The target is a HAD family phosphatase from Treponema.

Target sequence: MIFIFDMGGVVTTSAAVEKQICNVIGISEEQFFEYCGCGNGNASYGDPGVKLNKYVPNSSDLLTLLSNGTITTNQFWQEFSARSGKSIQSDYWHLLFHPELNGDVVKIVKKLRGKYRVVCGTNTIDSHYMNHIERGDYTLFDQTYASNILGVSKPDPKFWKLILLAENVNPEDAFFTDDNINNCAAASSLKLRVHQFINAADLEAAVSEWL

Starting minibinder: MKKSKKEKEELEEELEEMREELRMNLRMFQEMAKKGGYDSPAPSPDKKEFNKLLEEFFAAYELKEELKKE

All structures and binding outcomes here are computed predictions, not measurements.

What does R23N/M24G do to the binder? Its R23, in helix 1, hydrogen-bonds to the backbone of target A166 but lies near the like-charged target R117; M24 has no steady contact. The variant scores below the starting design. N23 only grazes target Y145 and A166, so the lost bond may matter, as may glycine's tendency to loosen helices.

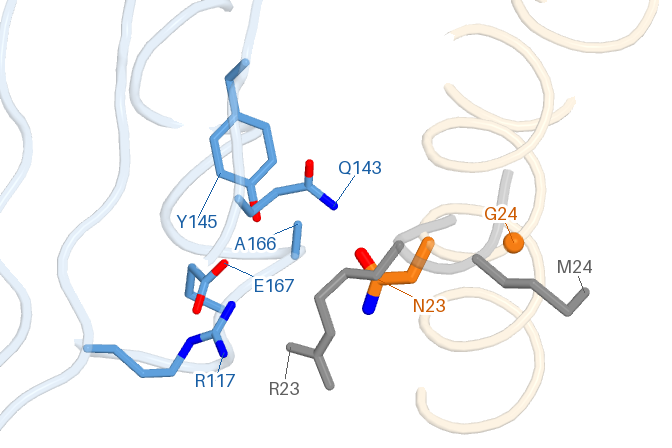
R23N/M24G near target R117, Y145 and A166, with old side chains gray, new ones orange and target residues blue. Throughout, dashed lines are the polar contacts of just the one model drawn; a bond that most other predictions lack is treated as absent in the text.

How about L26I/K47I? Binder L26 rests against target Q143 and Y145, while K47, in helix 2, hydrogen-bonds to the backbone of target N148. Predicted binding is greatly reduced, and no reliable complex emerges. Isoleucine's branch near the backbone may fit poorly at 26, and its side chain cannot replace lysine's bond.

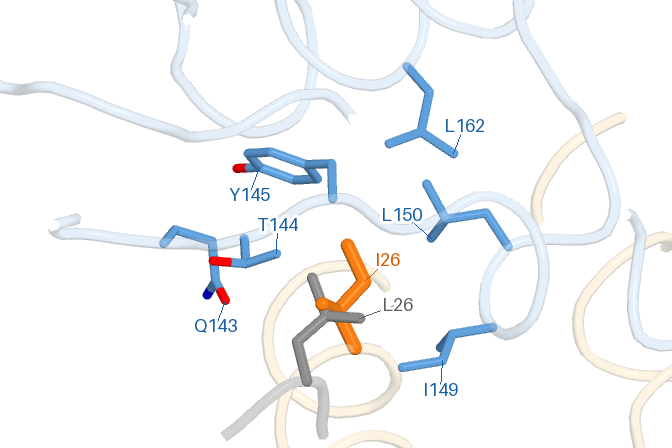
L26I beside target Q143, Y145 and L150.

Would M18Y/L54I help? Binder M18 has no steady partner, and L54, in helix 2, touches target L150. Predicted binding is improved, making this the best design so far. Y18 stays out of contact, while I54 reaches both target L150 and L162. The wider hydrophobic contact is a plausible cause, though neither mutation is tested alone.

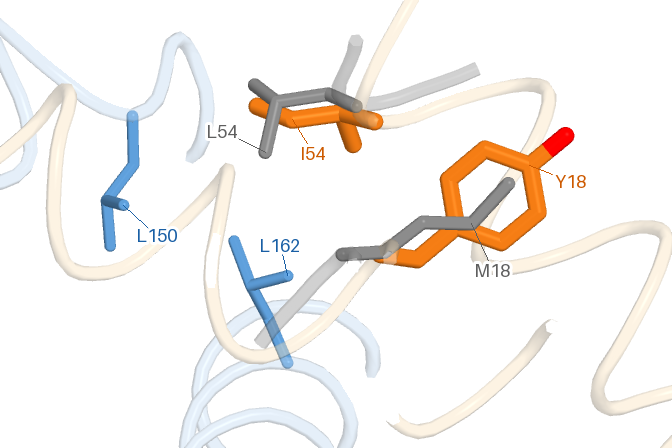
M18Y/L54I with target L150 and L162.

What follows from G37L/F57Y? The binder's loop residue G37 brushes target M130, and F57, in helix 2, lies against target L165. The pair is predicted to be very damaging, leaving the binder's placement uncertain. The loop may need glycine's flexibility, or tyrosine's hydroxyl may suit the nonpolar patch poorly.

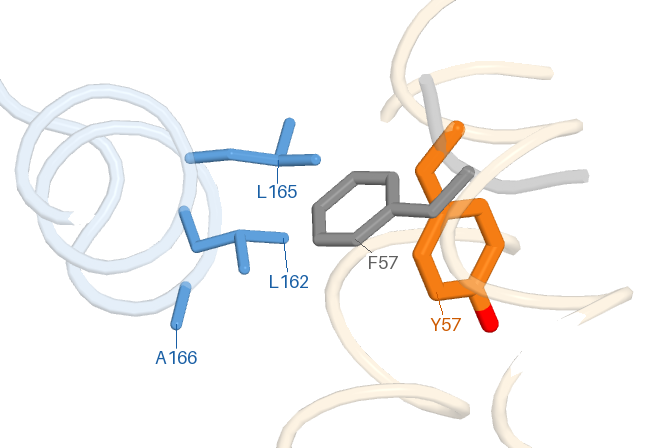
F57Y beside target L162, L165 and A166.

And L22F/F57M? Binder L22, in helix 1, contacts target L162 and A166, while F57 meets target L165. This variant scores above the best design so far and replaces it. F22 spans target Y145, L150 and A166, M57 still meets target L165, and binder R27 gains a hydrogen bond to target Q143. The larger ring may fill the site better, although methionine could also contribute.

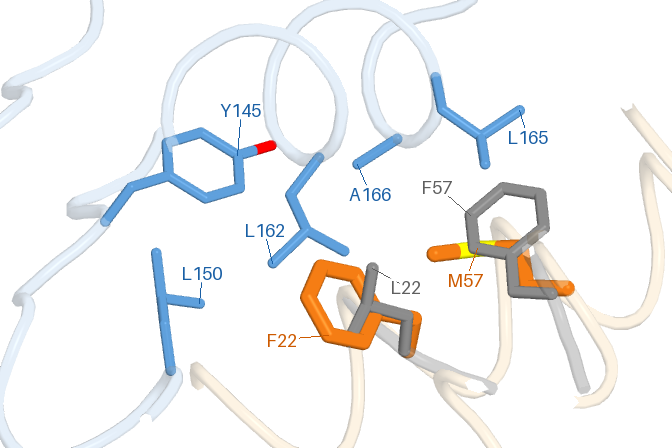
L22F/F57M among target Y145, L150, L165 and A166.

How does F22Y/L26I fare? Binder F22 and L26 both lean on target Y145 and L150. Predicted binding is sharply reduced, with no dependable docking arrangement. Burying a hydroxyl may be costly, and L26I has now appeared in two heavy losses, which makes it a suspect too.

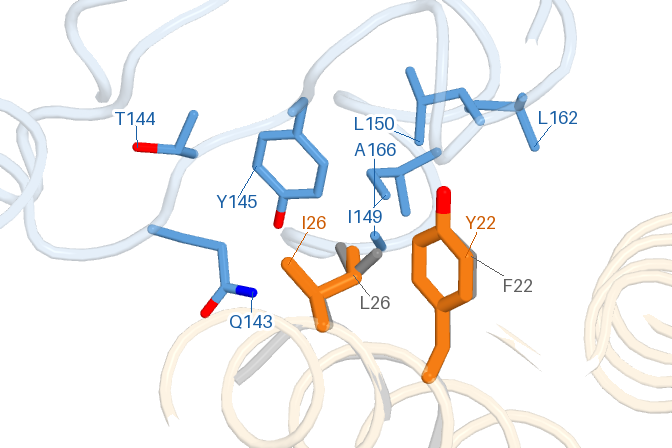
F22Y/L26I near target Q143, Y145 and L150.

What if the mutations are R19Q/L26H? Binder R19, in helix 1, hydrogen-bonds to target N168 and the backbone of target L165; L26 covers target Q143, Y145 and L150. The variant scores far below the best design so far and cannot be placed with confidence. Glutamine may lack arginine's reach, and histidine may be too polar for leucine's site.

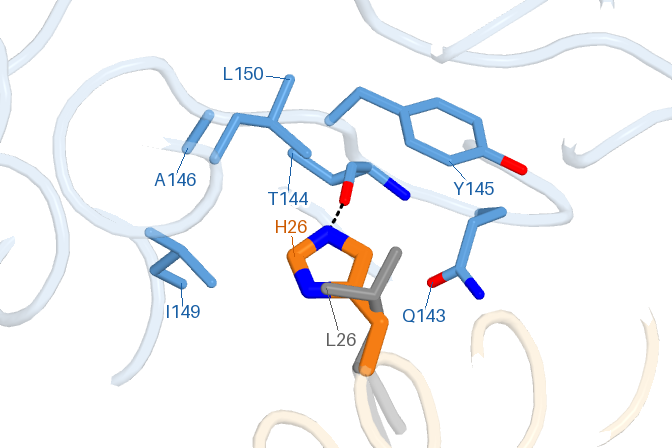
L26H facing target Q143, Y145 and L150.

Can the binder's ring move one helical turn, through F22L/L26F? F22 and L26 share target Y145 and L150. The swap is predicted to be highly damaging. F26 adds target T144 and I149 to its contacts, but L22 keeps only target A166, and binder R27 loses its hydrogen bond. Bulk seems more useful at 22 than at 26.

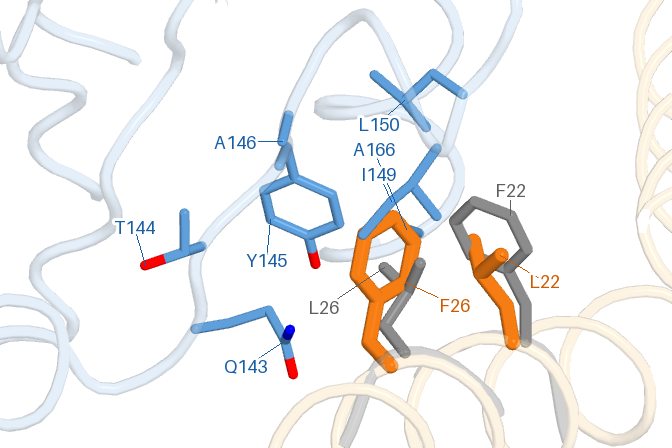
F22L/L26F with target Q143, Y145, I149, L150 and A166.

What comes of F29L/Y61D? Binder F29, in helix 1, touches target I149, and Y61, in helix 2, touches target L165. Predicted binding is improved, and both mutations are kept. The smaller residues retain those partners while the binder's loop contacts rearrange: A42 meets target D126 and M130, and Y38 trades target D91 and M130 for E134. That rearrangement may contribute to the gain.

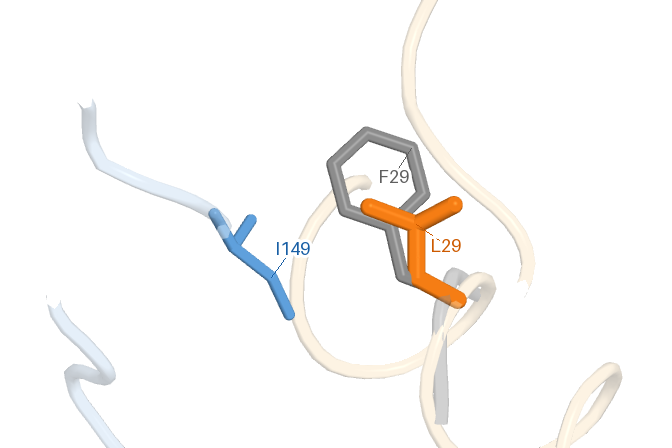
F29L next to target I149.

Does Q30E/A42G make a difference? Binder Q30, in helix 1, sits against target I133, and A42 against target D126 and M130. The variant scores far below the best design so far. E30 merely skims target Y129, Q143 and T144, and G42 has no lasting contact. Lost packing, a new charge or a looser loop could each be responsible.

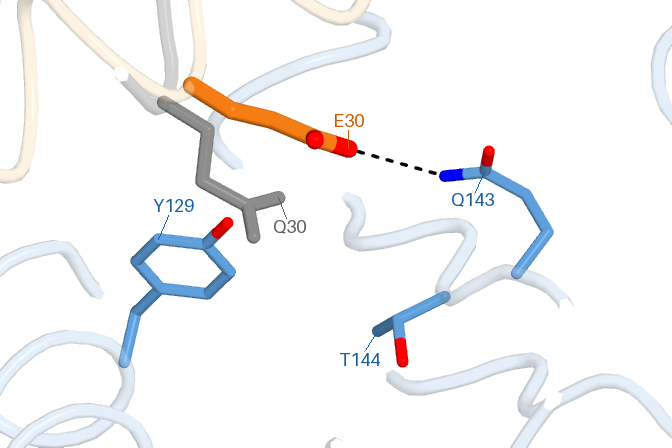
Q30E near target Y129, Q143 and T144, with the old binder overlaid on the new pose.

Where does R27P/S40A lead? Binder R27, in helix 1, bonds to target Q143, while S40, in the loop, lightly touches target M130. Predicted binding is greatly reduced, and the bound position is unresolved. Proline cannot supply arginine's bond and probably distorts the helix, though its effect is not isolated.

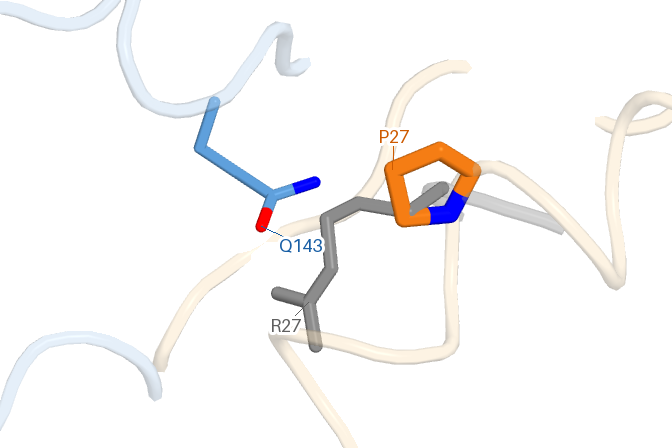
R27P by target Q143, with the variant overlaid on the earlier design's pose.

What about F22I/K47N? Binder F22 now contacts target Y145, L150, L162 and A166, and K47 bonds to the backbone of target G69. These mutations are predicted to be severely damaging, and yield no trustworthy complex. Isoleucine may underfill the ring's space, and asparagine may be too short for lysine's bond.

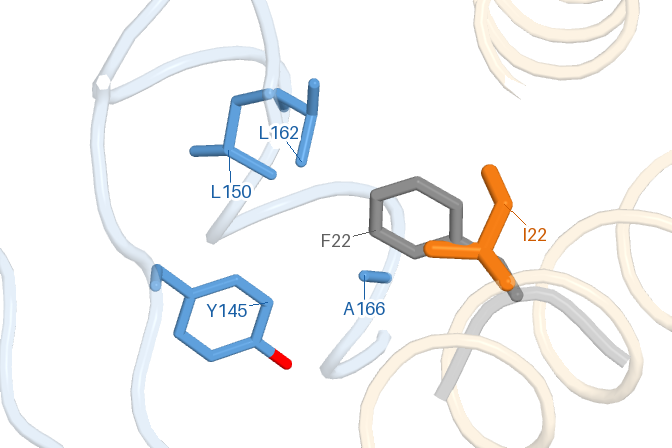
F22I amid target Y145, L150, L162 and A166.

How would K34D/I54V compare? Binder K34, in helix 1, grazes target I133, and I54 rests on target L162. Predicted binding is reduced. Both new residues keep those contacts, and binder R19 stops packing against target L165. The contacts offer no clear explanation.

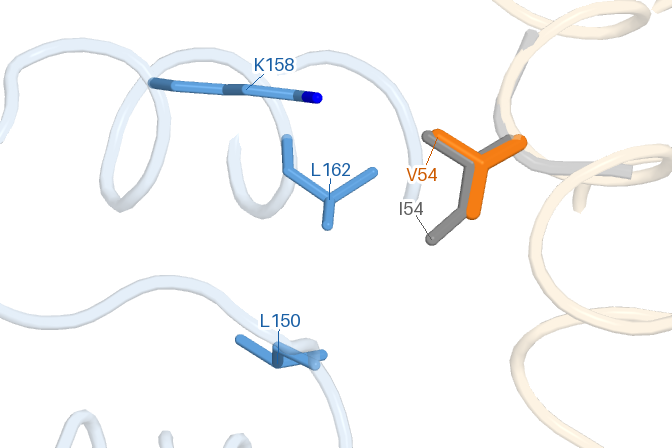
I54V near target L150, K158 and L162.

Does S40A/K64I matter? Binder S40 only brushes target M130, and K64, in helix 2, has no steady partner. The pair is predicted to be advantageous and is carried forward. Neither residue gains a contact, and binder R19 loses its packing against target L165 here too, so the interface does not account for the result.

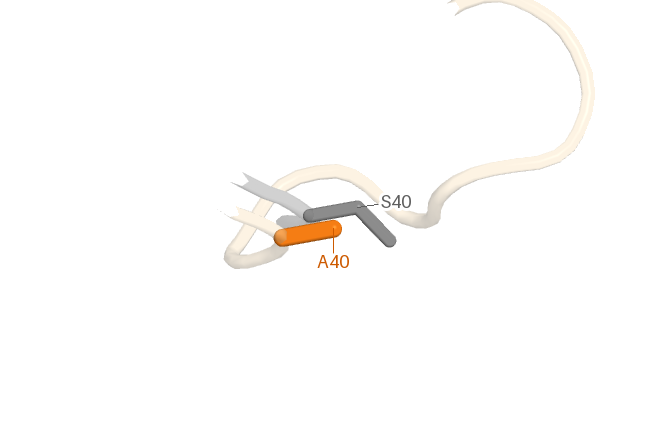
S40A, with no target residue near enough to draw.

What happens with R23N/R27P? Binder R23 touches target Q143 and bonds to the backbone of target A166, while R27 bonds to target Q143. The variant scores below the best design so far. N23 keeps the backbone bond, P27 has no steady contact, and the binder shifts, its Q30 now bonding to target Q143 and T144. Proline may again disturb the helix, with the new bonds perhaps compensating in part.

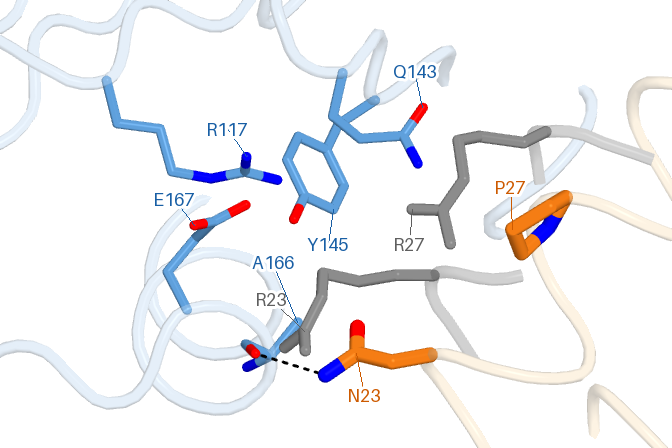
R23N/R27P near target R117, Q143 and A166.

The best design overall carries M18Y/L22F/F29L/S40A/L54I/F57M/Y61D/K64I and scores far above the start.

Final sequence: MKKSKKEKEELEEELEEYREEFRMNLRMLQEMAKKGGYDAPAPSPDKKEFNKLIEEMFAADELIEELKKE

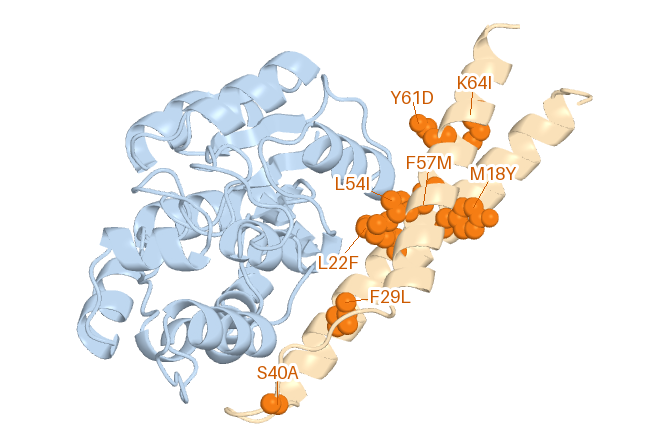
The whole final complex, with the target pale blue, the binder pale orange and side chains changed from the start as orange spheres.

The predictions favor a binder whose helices cover the target's hydrophobic surface at Y145, I149, L150, L162, L165 and A166. At its center, they favor phenylalanine at binder position 22 and leucine at 26, supported by nonpolar L29, F50, I54, M57 and F58. Around that core, long polar side chains supply hydrogen bonds: binder R19 to target L165 and N168, R23 to target A166, R27 to target Q143 and K47 to target G69. Binder Q30 and the small A33 and A42 cover the target's D126, M130 and I133 patch.

Because the mutations come in pairs, individual preferences remain inferences. Still, the predictions argue against a smaller or hydroxyl-bearing residue at binder position 22, isoleucine or a ring at 26, proline or glycine within helix 1, and shortening the arginines and lysine that bond to the target.